The target was YerC/YecD, a TrpR-like protein from Bacillota, and the sequence used may represent one domain of it.

Target: MKELLANRETRQLLEAVLQLHSIDEAAAFFADIGTVAELKSLAQRLEVARLLKSNATYAQIEALTGASTATISRVKRFLQYGAGGYELILPRLPE

Starting nanobody: QVQLQESGGGLVQPGGSLRLSCAASGFTFSDANMRWYRQAPGEEREFVAFINDDGSFTNYADSVKGRFTISRDNGKNTLYLQMNSLKPEDTAVYFCVAAFSPDSISWGQGTQVTVSS

Predicted starting complex, target first:
């Protein structure tokens, strides 16, 4: 965490994210800064995390998201032992 | 070497309280995100509570929210879990966990908490 925030450019990106105030603003920013593949990959990992918290099986998650077992396993380890980002954000999201 | 030593477990009646402590050494405690996990007999280890490195945010399992409070004292290199309104289903071995990444995880040996009339 501290190494991430110590990088000036990384900190600037995170500060930019904090300035987004609507889904339309977020869509515009991420459309400019990211590729379709990058955004899809991030979106897939977030949905995998949501499904894991709902006790979905790996088979169900693969069917619903297209994520590989390697991706699902990695997201599960970050849920369990990561920086707490998934646990922080998931309850704040609309249904 | 990373060392995590839990203490404060014991036998308590339903509705009672306990405070668990975890003394940490062998790493920079103030840089670590910390968790409590628990394991009941025959069950897998279960997340209980999370606190980030400076204590600015916490998270709890739904089963303990409102009853348990995680805290830390970075000056004493100690993690705490205040457990109130204890129920028989809280009976478990409680583990202090330090993680810098999903690939760098250290576990304590655990402390037994038993809630029984």
């Amino acid at each position: 965490m501290k190494e991430l925030l110590a990088n000036r450019e990384t900190r600037q990106l995170l500060e930019a994210v904090l300035q987004l105030h609507s889904i339309d603003e977020a869509a515009a920013f991420f459309a400019d800064i990211g590729t379709v593949a990058e955004l899809k990959s991030l979106a897939q990992r977030l949905e995998v995390a949501r499904l894991l918290k709902s006790n979905a099986t790996y088979a169900q998650i693969e069917a619903l998201t297209g994520a590989s077992t390697a991706t699902i396993s990695r997201v599960k380890r970050f849920l369990q032992y990561g920086a707490g980002g998934y646990e922080l954000i998931l309850p704040r999201l609309p249904e | 070497q990373v060392q995590l030593q839990e203490s404060g477990g014991g036998l308590v009646q339903p509705g009672g309280s306990l405070r668990l402590s975890c003394a940490a050494s062998g790493f920079t405690f103030s840089d670590a995100n910390m968790r409590w996990y628990r394991q009941a007999p025959g069950e897998e280890r279960e997340f209980v509570a999370f606190i980030n490195d400076d204590g600015s945010f916490t998270n709890y399992a739904d089963s303990v929210k409102g009853r348990f409070t995680i805290s830390r004292d970075n000056g004493k290199n100690t993690l705490y879990l205040q457990m109130n309104s204890l129920k028989p289903e809280d009976t478990a071995v409680y583990f202090c966990v330090a993680a810098f990444s999903p690939d760098s995880i250290s576990w304590g040996q655990g402390t037994q908490v038993t809630v029984s009339s």

The site comprised the target's N-terminal Met1 and Lys2, a helical stretch from Arg74 to Tyr81, the Gly82–Ala83–Gly84 loop, and the helical Glu87 and Leu88. Residues are numbered sequentially along each chain. All structures and binding outcomes here were computed, and none was measured. Each mutant was compared with its parent, the best design up to that point.

## Mutant 1

Given Asp31Gln, Phe57Tyr, Asn59Arg and Ala99Val, the starting nanobody was predicted to bind far worse. In the parent, Asp31 of CDR1 formed a salt bridge with target Lys2, while CDR2's Phe57 lay against target Leu88 and its Asn59 hydrogen-bonded to Glu87. Ala99 of CDR3 touched target Tyr81. Glutamine removed the bridge's negative charge, a possible cost, but the mutant had no reliable pose to inspect.

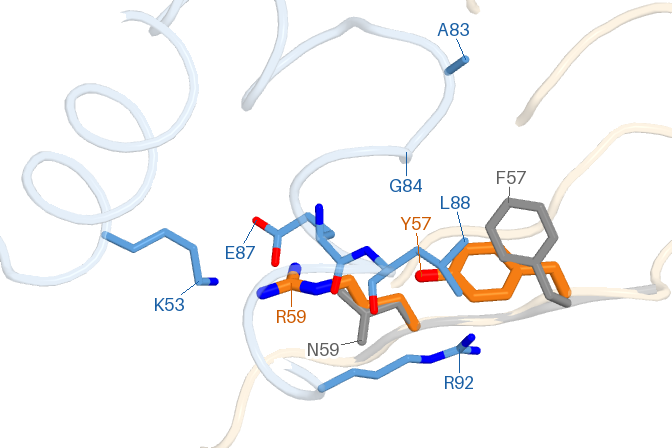
Asn59Arg and Phe57Tyr overlaid on the parent's pose near target Glu87 and Leu88, with old side chains gray, new ones orange and target residues blue. Dashes in these pictures mark polar contacts in a single prediction; only those that persist from model to model count as bonds in the text.

## Mutant 2

Asp31Ala, Arg35Leu, Ser101Leu and Asp103Met left the predicted hold much looser. Arg35 of CDR1 had rested on target Tyr81 and hydrogen-bonded to the backbone of Gln80 and Gly82, bonds a leucine side chain cannot make. The Lys2 salt bridge was also forfeited, whereas CDR3 positions 101 and 103 had only grazed the target. No dependable complex emerged.

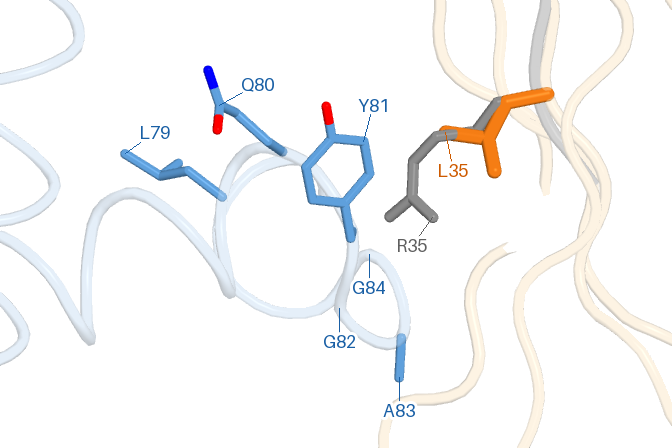
Arg35Leu overlaid on the parent's pose beside target Gln80, Tyr81 and Gly82.

## Mutant 3

The computed effect of Ser30Leu, Asp31Pro, Arg35Pro and Pro102Tyr was strongly negative. The prolines removed two charged contacts and may have distorted CDR1, where Ser30 had only brushed target Lys2. Tyrosine added bulk where Pro102 had fitted against target Arg77 and Phe78. The pose became uncertain.

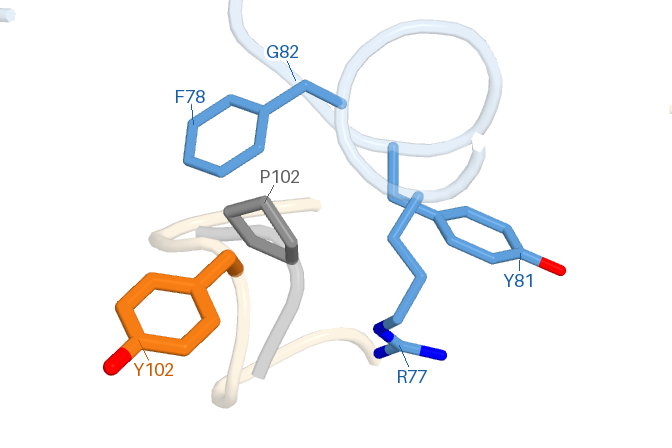
Pro102Tyr overlaid on the parent's pose near target Arg77, Phe78 and Tyr81.

## Mutant 4

With Arg35Ile, Asn59Asp, Ser101Arg and Ile105Val, the nanobody was expected to bind far worse. Isoleucine could not replace the hydrogen bonds of Arg35, and Asp59 would have faced the like charge of target Glu87. Ile105 had lain against target Tyr81, but without a credible pose the part played by its shortening was unknown.

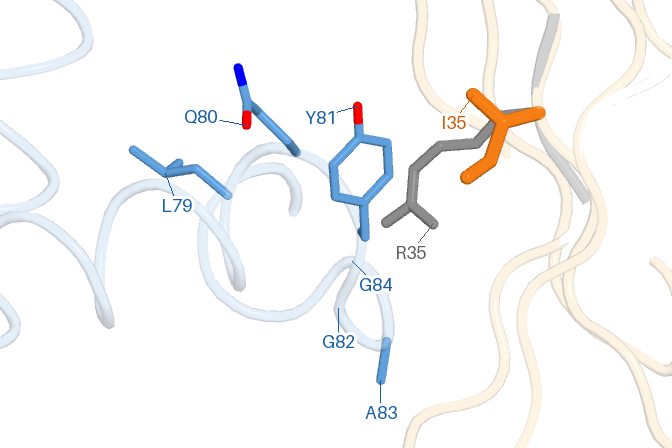
Arg35Ile overlaid on the parent's pose beside target Gln80, Tyr81 and Gly82.

## Mutant 5

Asp54Gly and Ile105Val tightened the modelled hold, and this mutant became the parent. Val105 in CDR3 kept the contact with target Tyr81 despite being one carbon smaller. Position 54 in CDR2 made no lasting contact before or after, so the contacts did not explain the gain.

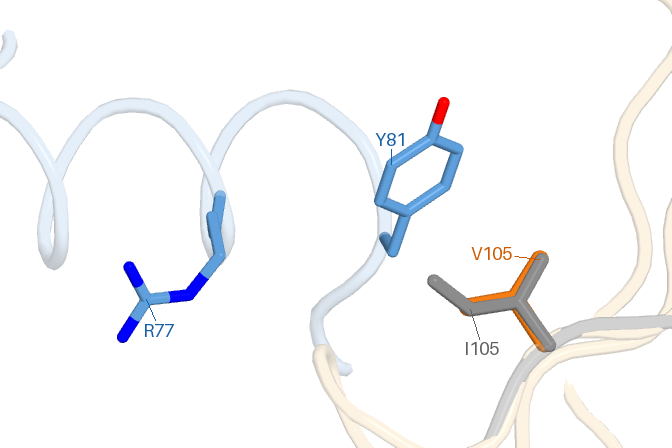
Ile105Val beside target Arg77 and Tyr81.

## Mutant 6

The predicted effect of Arg35Lys, Phe50Leu, Asp53Val and Asp103Trp was negative, and the pose was unresolved. Lysine kept the charge at 35 but lacked arginine's broad array of hydrogen-bond donors. Tryptophan removed a salt bridge that Asp103 made with target Arg77 in this parent. In CDR2, Phe50 had covered target Ala83 and Gly84, while Asp53 had scarcely reached Met1.

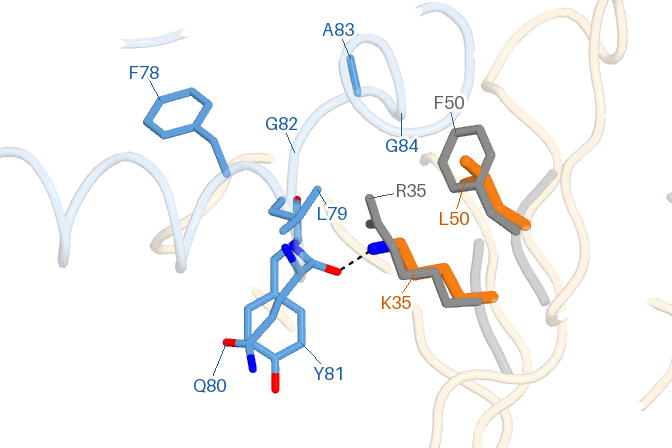
Arg35Lys and Phe50Leu near target Gln80 through Gly84.

## Mutant 7

Given Asp31Glu, Arg35Val, Phe57Ile and Ala99Met, the binder was predicted to fare far worse. Glutamate preserved the charge facing target Lys2, but valine gave up the backbone bonds of Arg35. The other substitutions reshaped contacts with target Gly84, Leu88 and Tyr81, and no trustworthy pose remained to separate their effects.

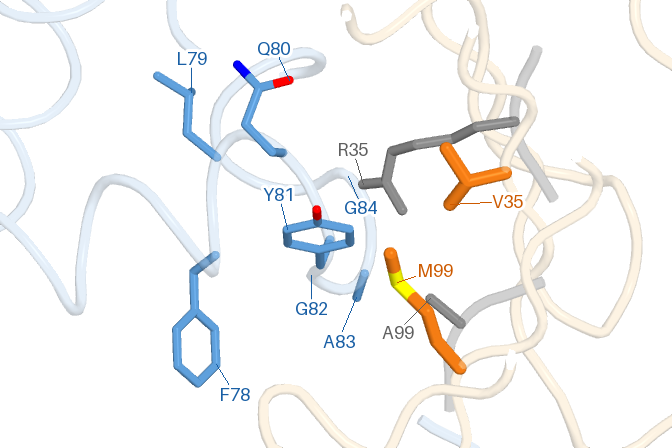
Arg35Val and Ala99Met near target Gln80, Tyr81 and Gly82.

## Mutant 8

Ser30Asp and Ala99Ile left the computed hold looser. Asp30 just reached target Lys2, and Ile99 met target Tyr81 as alanine had. The binder's Arg35 gained a bond to the backbone of target Leu79 but lost its contact with Tyr81. That rearrangement may have been costly in this parent, though neither substitution was isolated.

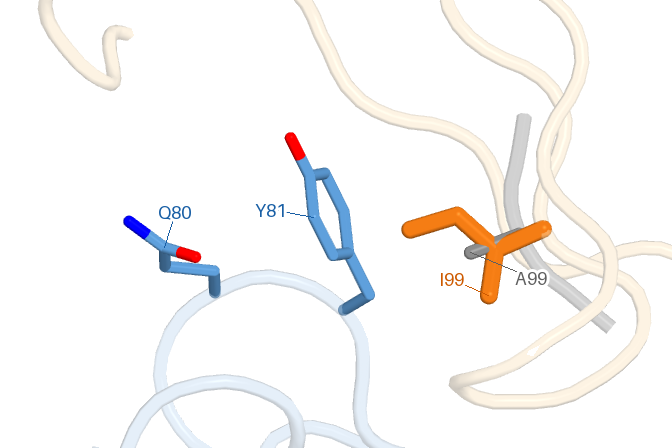
Ala99Ile beside target Gln80 and Tyr81.

## Mutant 9

The modelled effect of Asn33Tyr, Arg35Tyr, Phe50His and Pro102Val was negative. Two tyrosines entered CDR1 near target Gly82, one replacing the lightly touching Asn33 and the other the hydrogen-bonding Arg35. Histidine made the cover over target Ala83 more polar. With the pose in doubt, the fit of Val102 could not be judged.

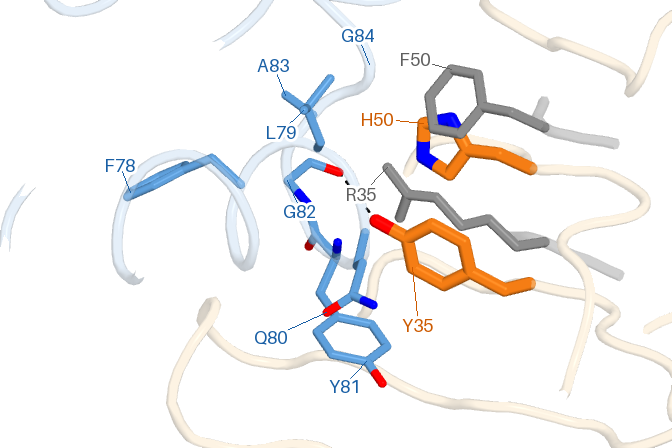
Arg35Tyr and Phe50His near target Gln80 through Gly84.

## Mutant 10

With Asp53His, Phe57Leu, Asn59Phe and Pro102Thr, the nanobody was expected to bind about as well as the parent, which was retained. His53 still only grazed target Met1, and Leu57 kept Leu88 but lost Gly84. Phe59 traded the Glu87 hydrogen bond for packing against Gly84 and Glu87, while Thr102 added Tyr81 to the Arg77 and Phe78 contacts. Gains and losses may have cancelled.

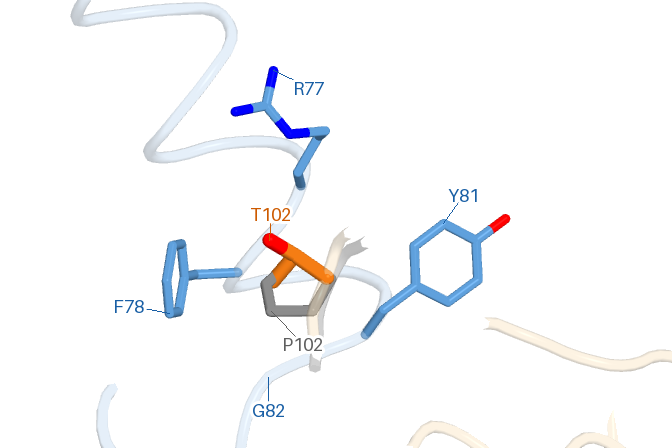
Pro102Thr beside target Arg77, Phe78 and Tyr81.

## Mutant 11

Asp31His, Arg35Phe, Asn59Tyr and Asp103Lys greatly loosened the predicted hold, leaving no convincing pose. The aspartates that had paired with target Lys2 and Arg77 were gone, and Lys103 would have brought like charges together. The side chains that had bonded to the target backbone and to Glu87 were replaced as well.

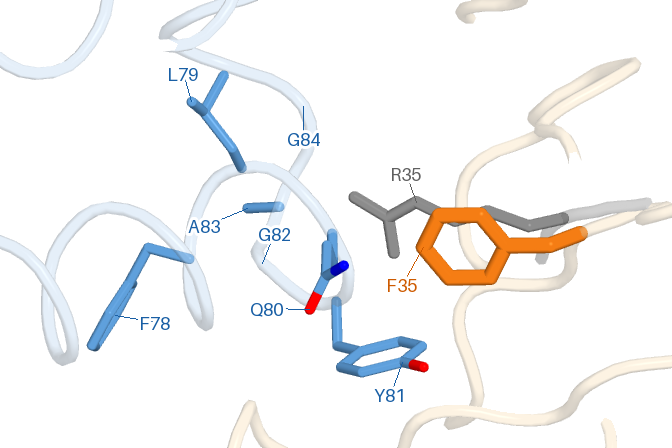
Arg35Phe beside target Gln80, Tyr81 and Gly82.

## Mutant 12

The computed effect of Arg35Ala and Asn59Asp was strongly negative. Alanine could neither reach the target backbone nor cover Tyr81 as arginine had, and aspartate again risked repulsion from target Glu87. Either could have caused the loss of a defined pose.

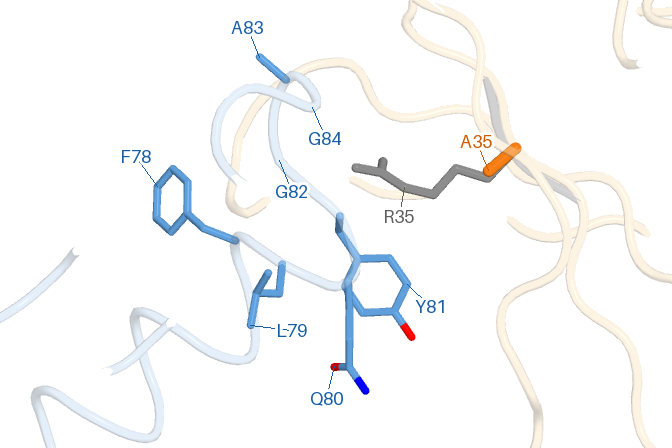
Arg35Ala overlaid on the parent's pose beside target Gln80, Tyr81 and Gly82.

## Mutant 13

Given Phe50Leu, Asn52Val, Ala99Ile and Pro102Val, the nanobody was predicted to bind far better, and it became the parent. Val52 in CDR2 reached target Met1, which asparagine had not held, while Leu50 touched Ala83 and Gly84 more lightly than phenylalanine. Ile99 stayed on Tyr81. Val102 lay against Arg77, Phe78 and now Tyr81, with a backbone hydrogen bond to Arg77.

Elsewhere in the binder, Ser30 and Asp53 gained hydrogen bonds to target Lys2, and Arg35 gained one to the Leu79 backbone, although Tyr37 no longer leaned on Tyr81. The interface seemed to have resettled as a whole. All four substitutions but Asn52Val had appeared in poorer mutants, so their value probably depended on their company.

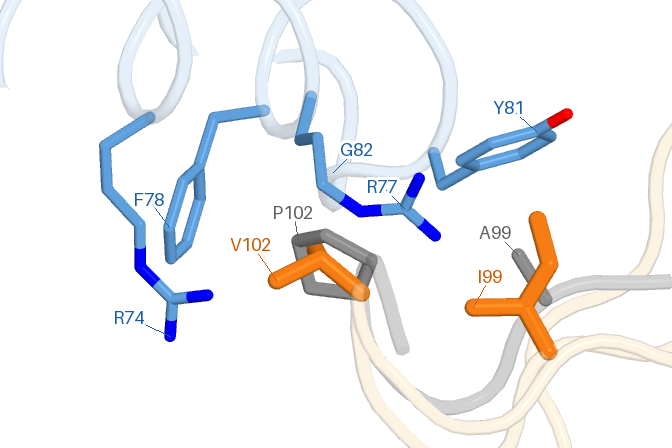
Pro102Val and Ala99Ile near target Arg77, Phe78 and Tyr81.

## Mutant 14

Val52Ile and Asp53Val left the modelled hold much looser, with no reliable pose. Asp53 now lay against target Met1 and Lys2 and hydrogen-bonded to their backbone, which a valine side chain cannot do. Position 53 had seemed tolerant in mutant 10, before those bonds formed. Crowding of Met1 by Ile52 was another possible cause.

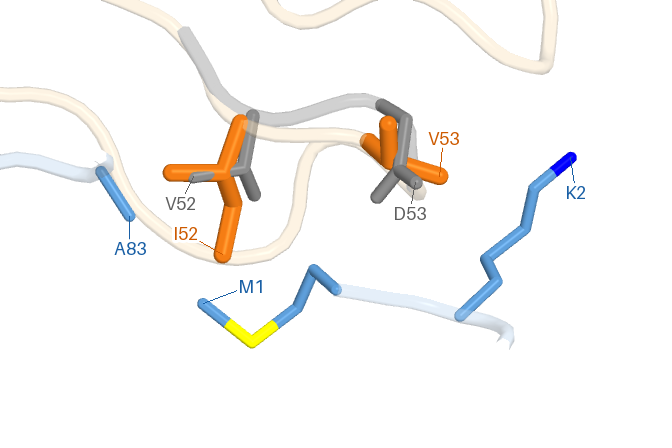
Asp53Val and Val52Ile overlaid on the parent's pose near target Met1 and Lys2.

## Mutant 15

The predicted effect of Arg35Lys, Asn59Lys, Ile99Val and Val105Asn was strongly negative, and the pose was again uncertain. Lysine was unlikely to span the backbone of target Leu79, Gln80 and Gly82 as Arg35 had. The two CDR3 substitutions reduced the nonpolar surface offered to Tyr81, whereas Asn59 had by now been only marginally in contact.

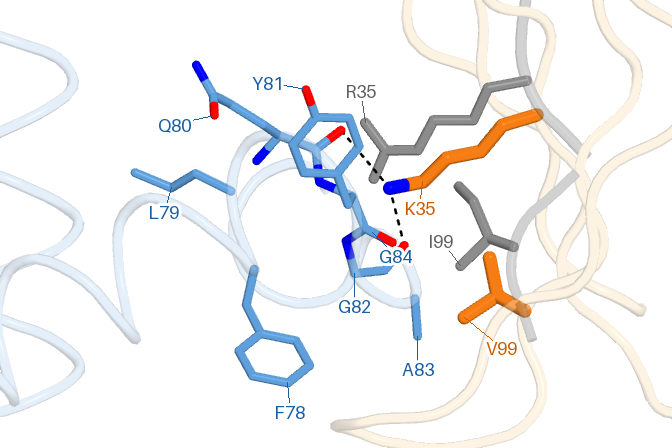
Arg35Lys and Ile99Val near target Leu79 through Gly82.

## Mutant 16

With Ser30Asp, Phe100Leu, Ser101Thr and Ser104Asn, the nanobody was expected to bind better, and it became the parent. Asp30 kept serine's backbone hydrogen bond to target Lys2, and the three CDR3 positions made no persistent contact before or after. The contacts thus left the gain unexplained. Added negative charge near Lys2 may have helped here, although mutant 8 had carried it and fared worse.

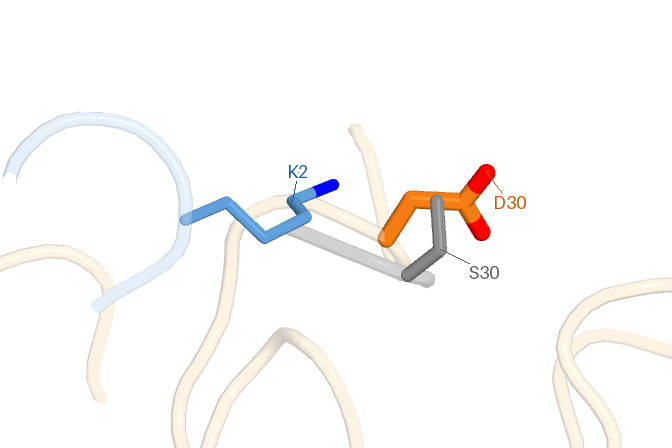
Ser30Asp beside target Lys2.

## Mutant 17

Leu50Gln, Gly54Asn, Phe57Ile and Val102Thr greatly loosened the computed hold. Gln50 exchanged packing on target Ala83 for a bond to its backbone, and Asn54 brushed Met1 and Leu5 instead of Lys2. Ile57 lost Gly84 and Leu88 and only grazed Met1. Thr102 kept its packing but lost the backbone bond to Arg77, and the binder's Asp103 lost a salt bridge with target Arg74. Threonine had been tolerated in mutant 10, so the lost CDR2 packing was a plausible contributor.

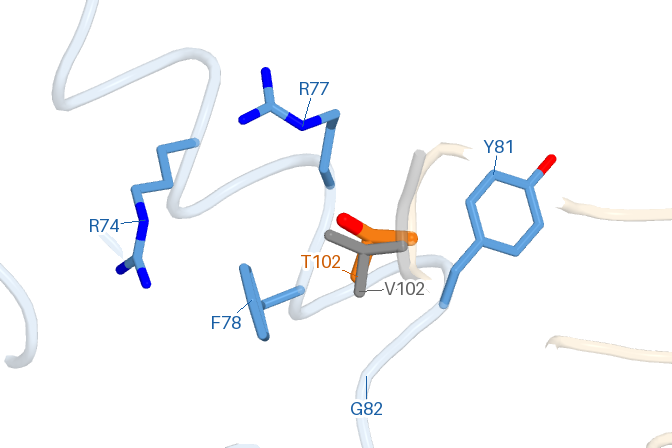
Val102Thr near target Arg74, Arg77, Phe78 and Tyr81.

## What the target favored

Mutant 16 was the best design, with a confidently modelled interface and far better predicted binding than the start. It carried Ser30Asp, Phe50Leu, Asn52Val, Asp54Gly, Ala99Ile, Phe100Leu, Ser101Thr, Pro102Val, Ser104Asn and Ile105Val.

Final nanobody: QVQLQESGGGLVQPGGSLRLSCAASGFTFDDANMRWYRQAPGEEREFVALIVDGGSFTNYADSVKGRFTISRDNGKNTLYLQMNSLKPEDTAVYFCVAILTVDNVSWGQGTQVTVSS

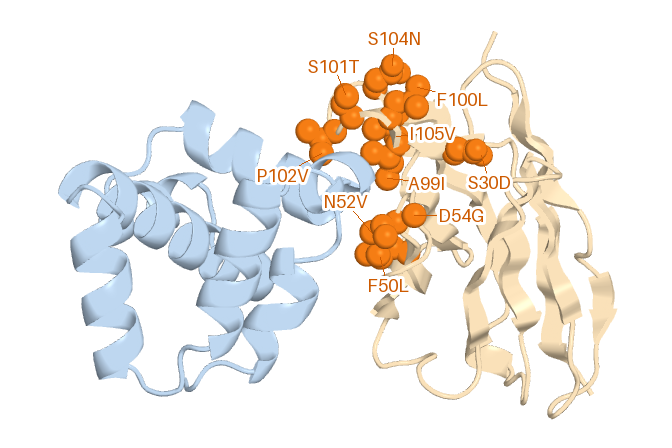
The final complex, with the target pale blue, the binder pale orange and side chains that differ from the start as orange spheres.

The predictions favored arginine at binder position 35, bonded to the backbone of target Leu79, Gln80 and Gly82, with framework Tyr37 also bonding to Gln80. Every mutant lacking that arginine lost its pose, though it was never replaced alone. Around target Tyr81 they favored the aliphatic Ile99, Val102 and Val105, together with framework Trp107. Nonpolar CDR2 side chains suited the flanks: Leu50 on Ala83, Val52 on Met1, and Phe57 on Gly84 and Leu88.

Acidic residues suited the target's positive patches, with Asp31 pairing with Lys2, Asp53 bonding to the N-terminal backbone, and Asp103 bridging Arg74 and Arg77. Since substitutions always came in groups, the cautions were inferences. The predictions argued against replacing Arg35, even with lysine, removing those aspartates once engaged, placing an acid opposite Glu87, or giving up the packing on Leu88.